Researcher: The target is a bacterial MOSC domain-containing protein.

Target sequence: MSTVVSQPAQEHRVVPAWTGVIRHLHITPRAFLPMESFQELTLVAGKGIVGDRYLLGHEQGFYSHKPEEGRQITLFEIETLEALQRDAGIEMLPQEHRRNVTVQGVPLNHLVGRRFWLGGALLEATRLSTPCRHIEEILDKAVFDPMINRAGLNCRILQGGTIRVGDIVREA

Starting minibinder: REKAYFEYRVKEVRKLLGVKKKKLTYSELVEYVEKIVAKKGFKLVAMVPAGEADPDEEFMEKLANPSVEFGEDDEFDVLAVRQ

The two are predicted to dock like this:
Amino acid sequence: MSTVVSQPAQEHRVVPAWTGVIRHLHITPRAFLPMESFQELTLVAGKGIVGDRYLLGHEQGFYSHKPEEGRQITLFEIETLEALQRDAGIEMLPQEHRRNVTVQGVPLNHLVGRRFWLGGALLEATRLSTPCRHIEEILDKAVFDPMINRAGLNCRILQGGTIRVGDIVREA
Amino acid sequence: REKAYFEYRVKEVRKLLGVKKKKLTYSELVEYVEKIVAKKGFKLVAMVPAGEADPDEEFMEKLANPSVEFGEDDEFDVLAVRQ
């Protein structure tokens, strides 16, 4: 008798399994200030990243002090940066997208409402990030339209810890 | 382009422009801060209440709601560029 029963669930998967990697880490202590690059960051569950504007403004912000808002850490696909260069001839650097974590091989748009490991930290994706119209004035680059629906992912931190460039990203 | 980062409290904005109203909407503050930074040779790019992260479109919609007012001690982070 065939052992087909052990295979059907895998054959019905809508999205292939993925494993990604952290390529860049950036924070800044205040809105608009230049993003600074790091090899490792410390994530605090329910709050944000040590030294980052989201954590520093968490208890006092007009918008970001609401725990259920879920913008404690932000992710961006390196593939979007590659697409800007490929499709529009625009170079956008990892620090210029102003998200905290540049990842490779992670299908961020499919993760809303899902939990995943970012190195040893556990995140929950809350919503897609949208670009702000001011980014083009900040960068003097026509990046707004090409980034629509590819501008990153807002997350809350369920379990904190230290994350590092090169850490594995995988679904929980 | 040269970037400048300013911080203003509502009371400071009011004093610099002689505004009598003590509570202001975001749109009113944008107009006034534009005038203030223009006198310094800068164009206003963006501003947010102190303690906030960089804006996105949803945040800007909430901020621009005219029912939301800011009082004397509220402070704003301002990004401007040299004209």
């Amino acid at each position: 008798m065939s052992t087909v029963v052990s295979q059907p669930a895998q054959e019905h998967r809508v999205v292939p399994a993925w494993t990604g990697v952290i390529r860049h880490l950036h924070i800044t202590p205040r809105a608009f200030l230049p993003m600074e690059s790091f090899q490792e960051l410390t994530l605090v569950a329910g709050k944000g990243i040590v030294g980052d504007r989201y954590l520093l403004g968490h208890e006092q912000g007009f918008y970001s002090h609401k725990p259920e808002e879920g913008r404690q850490i932000t992710l961006f696909e390196i593939e979007t940066l590659e697409a800007l260069q490929r499709d529009a001839g625009i170079e956008m650097l990892p620090q210029e997208h102003r998200r905290n974590v540049t990842v490779q091989g992670v299908p961020l748009n499919h993760l809303v409402g899902r939990r995943f490991w970012l190195g040893g930290a556990l995140l929950e994706a809350t919503r897609l990030s949208t670009p702000c119209r001011h980014i083009e004035e900040i960068l003097d680059k026509a990046v707004f339209d090409p980034m629509i629906n590819r501008a990153g992912l807002n997350c809350r931190i369920l379990q904190g810890g230290t994350i590092r460039v090169g850490d594995i990203v995988r679904e929980a | 382009r040269e970037k400048a980062y300013f911080e203003y409290r509502v009371k400071e904005v009011r004093k610099l422009l002689g505004v009598k109203k003590k509570k202001l909407t975001y749109s009113e503050l944008v107009e006034y801060v534009e005038k203030i930074v223009a006198k310094k040779g800068f164009k206003l790019v963006a501003m947010v209440p102190a303690g906030e992260a960089d804006p996105d479109e949803e945040f800007m919609e909430k901020l621009a709601n005219p029912s939301v007012e800011f009082g004397e001690d509220d402070e704003f982070d301002v990004l401007a560029v040299r004209q």

Modeller: Every structure and outcome here is a computed prediction, with no laboratory measurement behind it.

Researcher: The first candidate changes binder D to E at position 56 and L to N at position 79. Does that tend to improve or spoil binding?

Modeller: It is predicted to spoil it badly, leaving no reliable pose. Loop residue D56 forms salt bridges with target R71 and R127, and strand residue L79 rests against target F32 and I138. Polar asparagine probably suits that greasy patch poorly, though either change could be responsible.

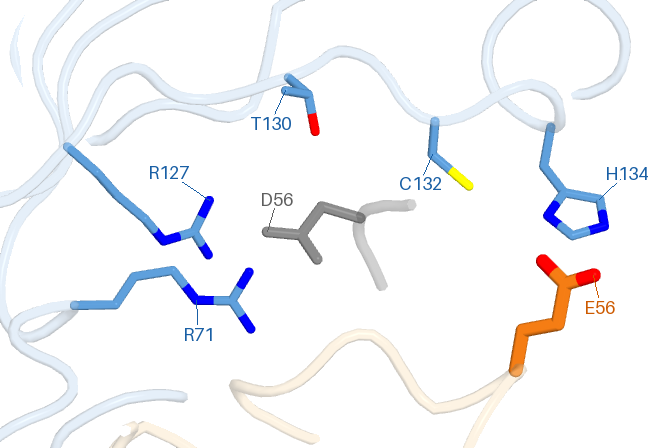
D to E at position 56, overlaid on the earlier pose near target R71 and R127, with the old side chain gray, the new one orange and target residues blue. In every panel, a dashed line is a polar contact in that particular model; the text goes by what most predictions agree on, which may be fewer bonds.

Researcher: Is binding lower or higher after E to Y at position 58?

Modeller: Lower, in the prediction. In its helix, binder E58 hydrogen-bonds to target Y63 and pairs with target R127. Tyrosine finds no lasting partner, the pose shifts, and binder D54 loses its links to target F32 and R98. The acid may help hold the binder in position.

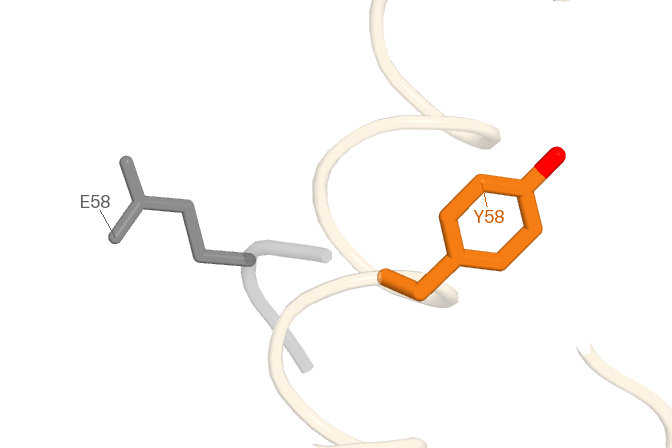
E to Y at position 58, with the old binder overlaid on the new pose.

Researcher: Tell me whether V to P at position 45, E to M at 52 and F to G at 59 leave binding better or worse.

Modeller: Far worse, as modelled, with no dependable placement. Binder V45 touches target E137, E52 hydrogen-bonds to the backbone of the target's F62 to S64 loop, and F59 lies against target F62 and Y63. Proline can disrupt a strand, methionine cannot replace those bonds, and glycine can loosen a helix, so each is suspect.

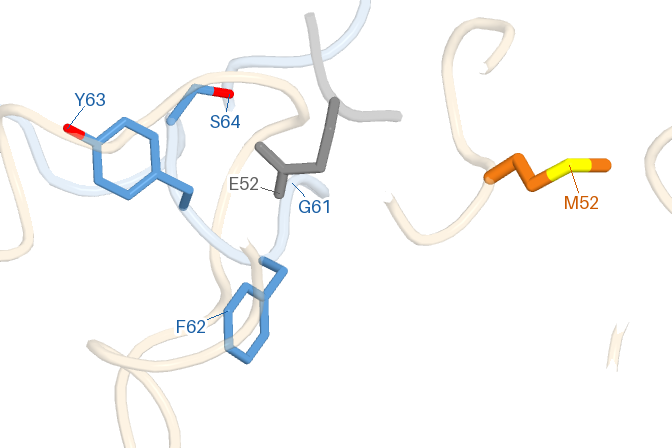
E to M at position 52, overlaid on the earlier pose beside target G61 to S64.

Researcher: What happens to affinity with E to R at position 52 and D to L at 56?

Modeller: Predicted affinity falls. Binder R52 touches target Y63 but lacks the glutamate's backbone bonds, while L56 leans on target R71 without the former salt bridges. Both changes remove an acid that has polar partners, and their effects cannot be separated.

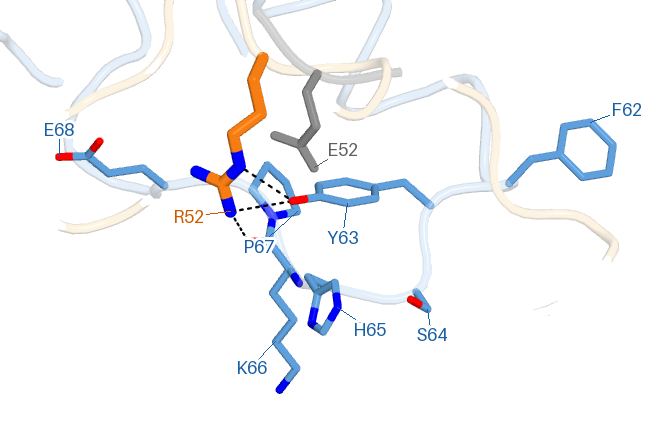
E to R at position 52, beside target F62 to E68.

Researcher: Do E to D at position 7, E to D at 52 and P to G at 55 help or hinder?

Modeller: They seem to do neither in the prediction, so the starting design stays. Binder D52 keeps the backbone bonds to the target loop, suggesting that either acid can serve. On the first strand, D7 still touches target R30 but loses the salt bridge, and G55 gives up proline's contact with target F32.

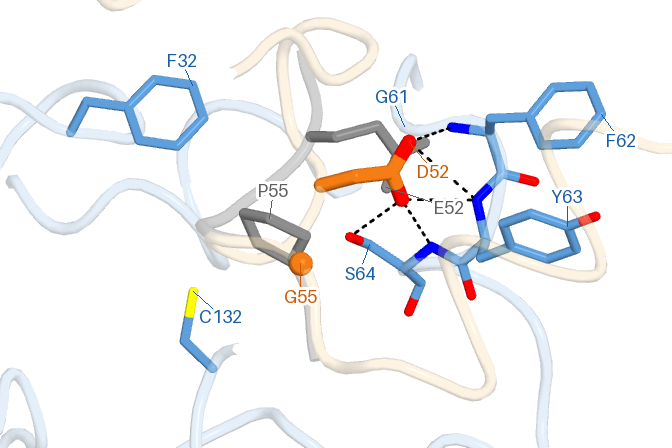
E to D at position 52 and P to G at 55, with target F32 and G61 to S64.

Researcher: Is binding lower or higher with K to R at position 3, E to G at 52 and D to S at 54?

Modeller: It is expected to be lower. Binder R3 bonds to the backbone of target E137 and I138, but G52 lets go of the target loop. Binder S54 hydrogen-bonds to target Y54 while giving up aspartate's salt bridges with target R53 and R98. The lost acids plausibly outweigh the new bonds.

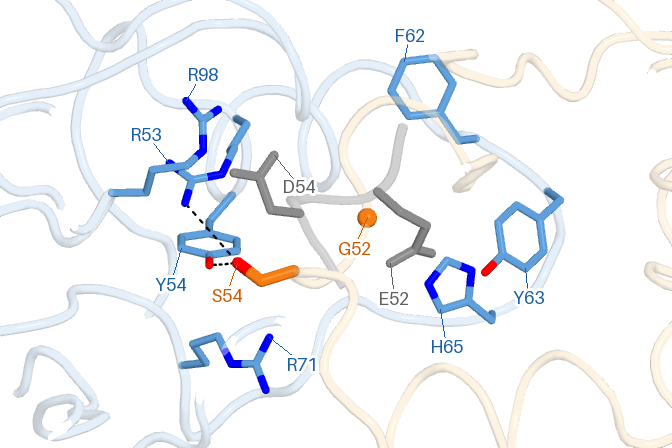
D to S at position 54 and E to G at 52, with target R53, Y54, F62 and R98.

Researcher: How do A to D at position 46, P to D at 55 and F to I at 59 compare with the best design so far?

Modeller: Predicted binding is better, and all three carry forward. On its strand, binder D46 keeps alanine's contacts with target F32 and H134 and adds a salt bridge to target R133. In the loop, D55 trades contact with target F32 for salt bridges to target R53 and R99 and a hydrogen bond to target Y54. Binder I59 loses the aromatic packing. Acids seem to suit this arginine-rich surface, though no single change can be credited.

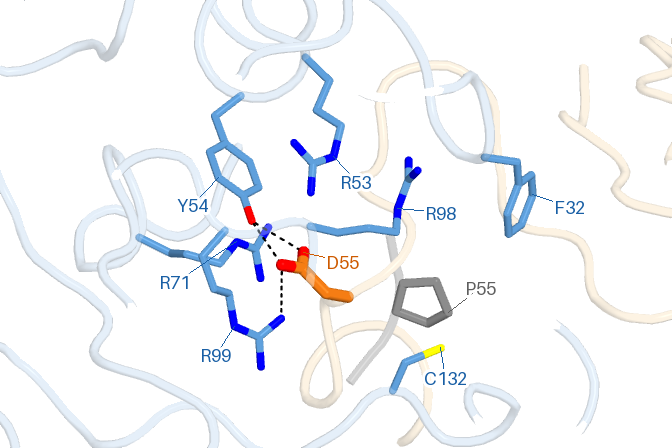
P to D at position 55, among target F32, R53, Y54 and R99.

Researcher: What happens to affinity with V to I at position 45, M to R at 47 and A to Q at 50?

Modeller: It falls steeply in the model, and no trustworthy pose emerges. Binder V45 sits against target H134 and E137, while M47 and A50 only graze the target. Crowding, or a new positive charge near the target's arginines, might be responsible.

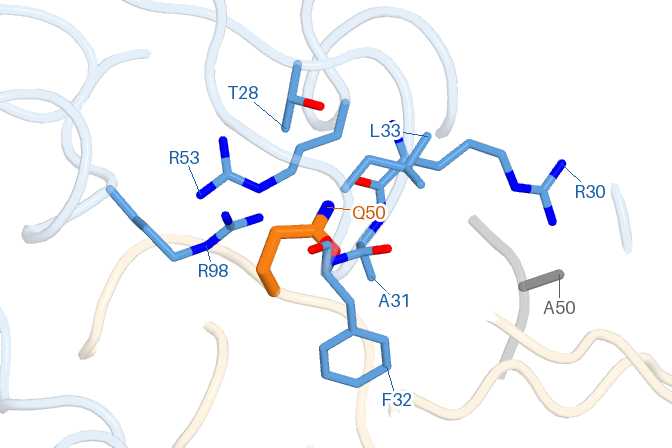
A to Q at position 50, overlaid on the earlier pose near target R30, F32 and R53.

Researcher: Do E to R at position 7 and F to L at 76 improve or spoil binding?

Modeller: They are predicted to improve it, and both are kept. Binder R7 lies against target R30, replacing a salt bridge with like charges, and strand position 76 has no stable target contact before or after. Elsewhere, binder K62 meets target Y63 and binder D74 meets target F62. That may help, but the changed residues' own contacts do not explain the gain.

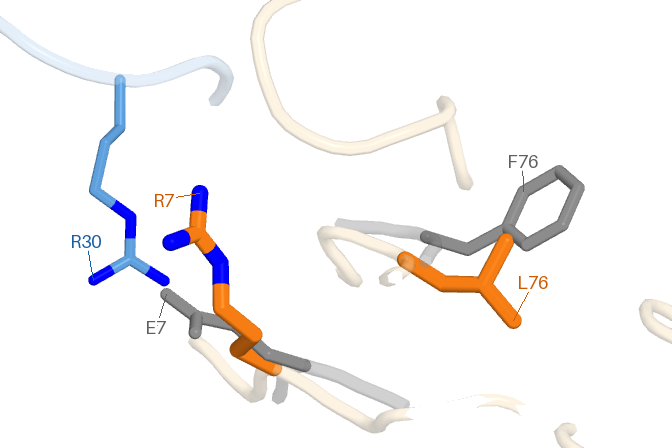
E to R at position 7 and F to L at 76, with target R30.

Researcher: Is binding lower or higher after D to N at position 55?

Modeller: The prediction is lower. In the best design so far, binder D55 pairs with target R53, R71 and R99 and hydrogen-bonds to target Y54. Asparagine, similar in size but neutral, merely brushes target C132. This lone change suggests that the charge draws the residue into the arginine cluster.

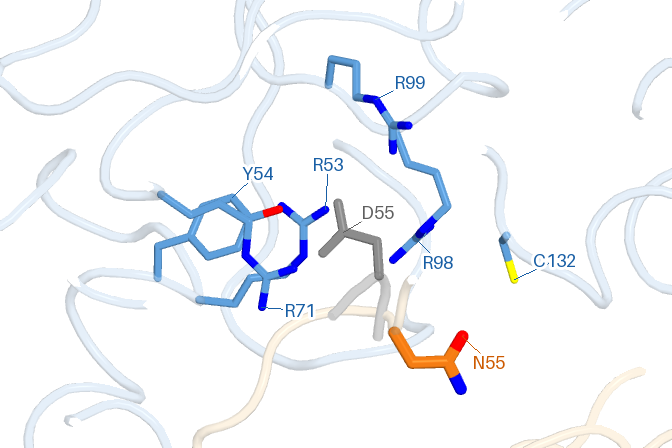
D to N at position 55, with target R53, Y54, R71, R99 and C132.

Researcher: Is binding better or worse with P to A at position 49, D to N at 54 and I to L at 59?

Modeller: Much worse, as computed, and the pose moves. Binder N54 still touches target F32 but loses the salt bridges to target R53 and R98. Binder A49 and L59 give up packing on target F62 and Y63, respectively. The missing charge is a likely contributor, though it is not isolated here.

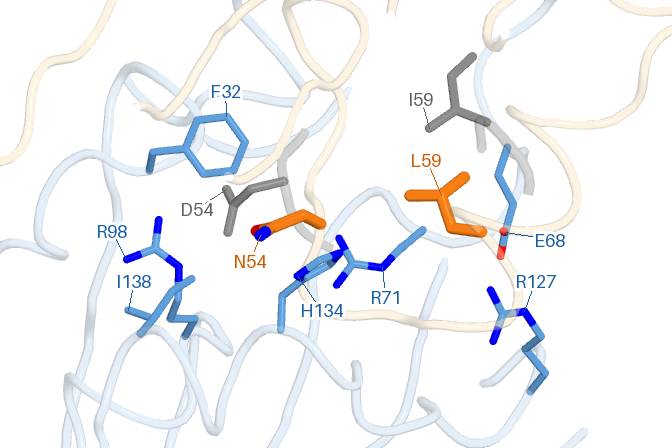
D to N at position 54 and I to L at 59, with target F32, R71, R98 and R127.

Researcher: What happens to affinity with D to I at position 54 alone?

Modeller: Modelled affinity drops sharply. Binder D54 bonds to the backbone of target F32 and pairs with target R53 and R98, whereas isoleucine only skims target R71. Neighbouring binder D55 also loses its hold on target R53 and Y54. The aspartate appears to anchor this loop, consistent with the serine and asparagine candidates.

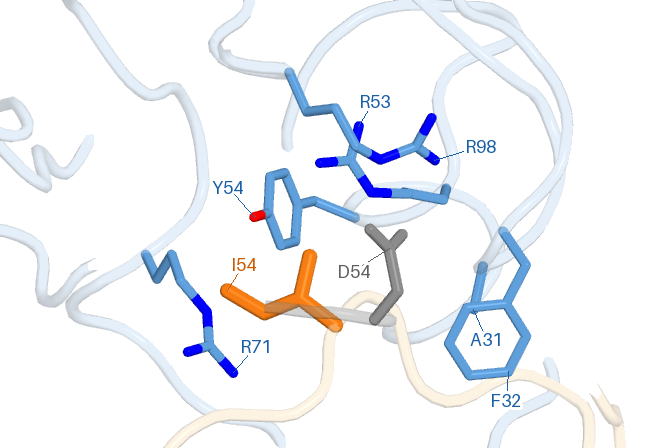
D to I at position 54, with target F32, R53, R71 and R98.

Researcher: Does E to I at position 52 help or harm binding?

Modeller: It is expected to harm it. Isoleucine touches target Y63 but cannot accept hydrogen bonds from the backbone of target F62 and Y63 as glutamate does. Binder A53 and D55 also part from target Y54. Despite its aromatic rings, this target loop seems to want an acid.

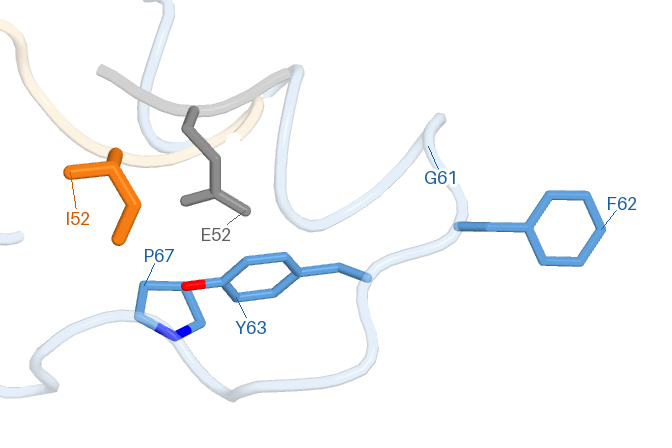
E to I at position 52, beside target G61, F62 and Y63.

Researcher: Is binding lower or higher after A to S at position 50?

Modeller: Higher, by prediction, so this becomes the best design so far. In this loop, alanine grazes target Q60 to F62, and serine grazes only Q60. Binder E58 is no longer close to the like-charged target E68, but binder D77 loses a salt bridge with target R30. The contacts offer no clear explanation.

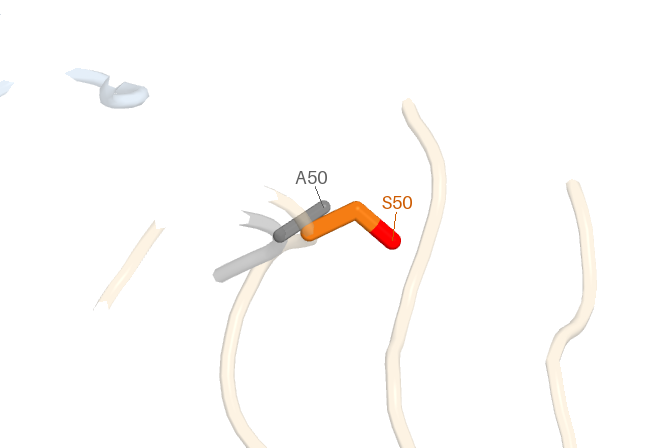
A to S at position 50 of the binder.

Researcher: Does V to D at position 45 leave binding better or worse?

Modeller: Far worse in the prediction, with no credible pose. Binder V45 nestles against target H134 and E137, its backbone bonding to H134. Aspartate would put a negative charge beside E137 and is also a poor strand former. Either could matter, and the proline and isoleucine candidates hint that shape counts too.

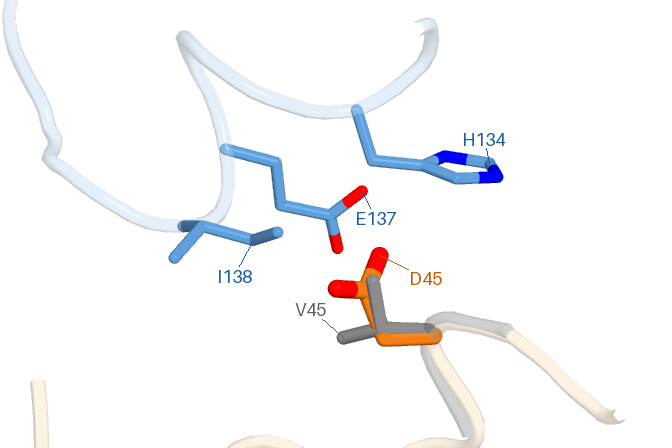
V to D at position 45, overlaid on the earlier pose beside target H134, E137 and I138.

Researcher: What happens to affinity with Y to F at position 5 and M to V at 60?

Modeller: Predicted affinity falls a long way. On the first strand, binder F5 keeps tyrosine's contacts with target F32 and L33 but loses P34. Helix position 60 goes from slight contact with target R133 to none that lasts, and binder A53 and D54 stop packing against target R53. These modest losses do not fully explain so large a drop.

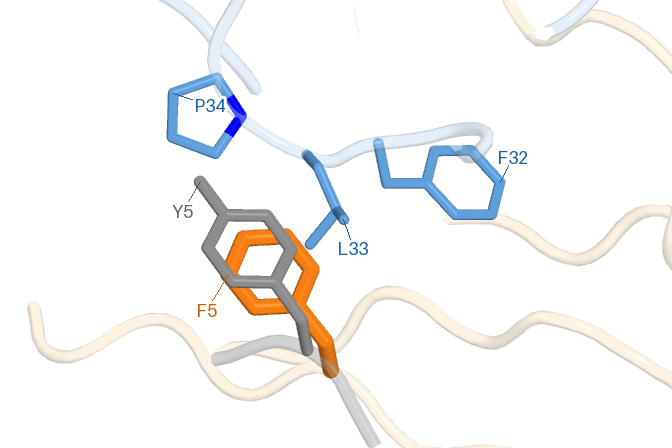
Y to F at position 5, with target F32, L33 and P34.

Researcher: Do P to K at position 49 and K to Y at 62 improve or spoil binding?

Modeller: They spoil it severely in the model. Binder Y62 gains contact with target H65, but K49 loses proline's packing on target F62. The pose shifts, separating binder K43 from target E137 and binder E52 from the backbone of target F62. Proline's rigidity may help position the acidic loop that follows it, although it is never changed alone.

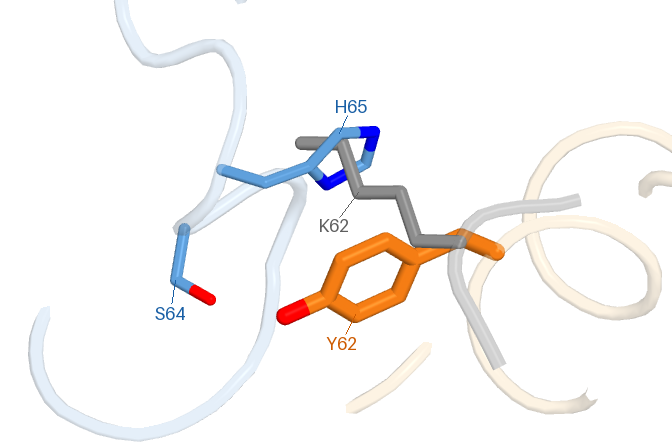
K to Y at position 62, with the old binder overlaid on the new pose near target S64 and H65.

Researcher: Is binding lower or higher with D to E at position 56 and I to V at 59?

Modeller: Lower, as predicted, so neither is kept. Binder E56 retains the salt bridge to target R71, adds one to target R127 and hydrogen-bonds to target T130 and N154. Binder V59 loses only a faint contact with target F62. The richer contacts do not account for the decline.

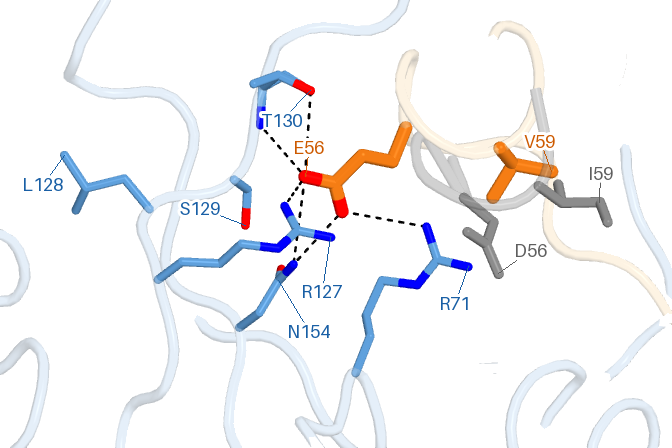
D to E at position 56 and I to V at 59, with the old binder overlaid on the new pose near target R71, R127, T130 and N154.

Researcher: Which design is best overall?

Modeller: The one from the serine candidate, carrying R7, D46, S50, D55, I59 and L76. It is predicted to bind far better than the start, with a confidently modelled interface.

Final sequence: REKAYFRYRVKEVRKLLGVKKKKLTYSELVEYVEKIVAKKGFKLVDMVPSGEADDDEEIMEKLANPSVEFGEDDELDVLAVRQ

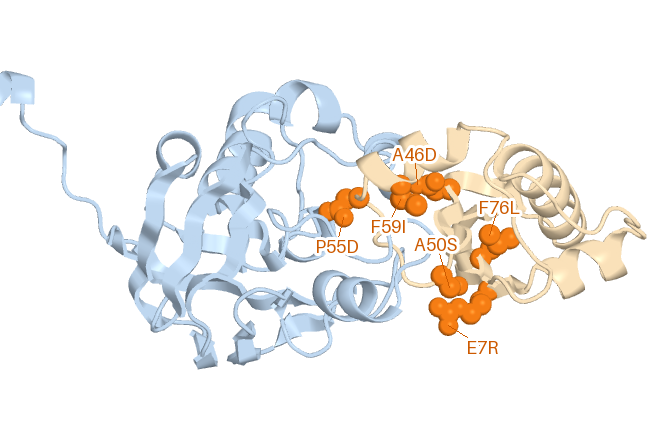
The final complex, with the target pale blue, the binder pale orange and the changed side chains as orange spheres.

Researcher: What does this target want from a binder?

Modeller: The predictions favor an acidic binder loop facing the target's arginines. D54 pairs with target R53 and R98, D55 engages target R71 and Y54, and an acid at 52 accepts a bond from the backbone of target F62. Single changes support all three. Binder D46 and D56 add salt bridges to target R133 and R71, though their individual worth is less certain.

Beside these, the favored design packs Y5, V48 and L79 against target F32, P49 against target F62, and V45 against target H134 and E137. Small, polar serine is preferred to alanine at 50, for unclear reasons. The predictions argue against removing the charge at 52, 54 or 55, putting an acid at 45, or placing tyrosine at 58, and extra contacts alone do not ensure better predicted binding.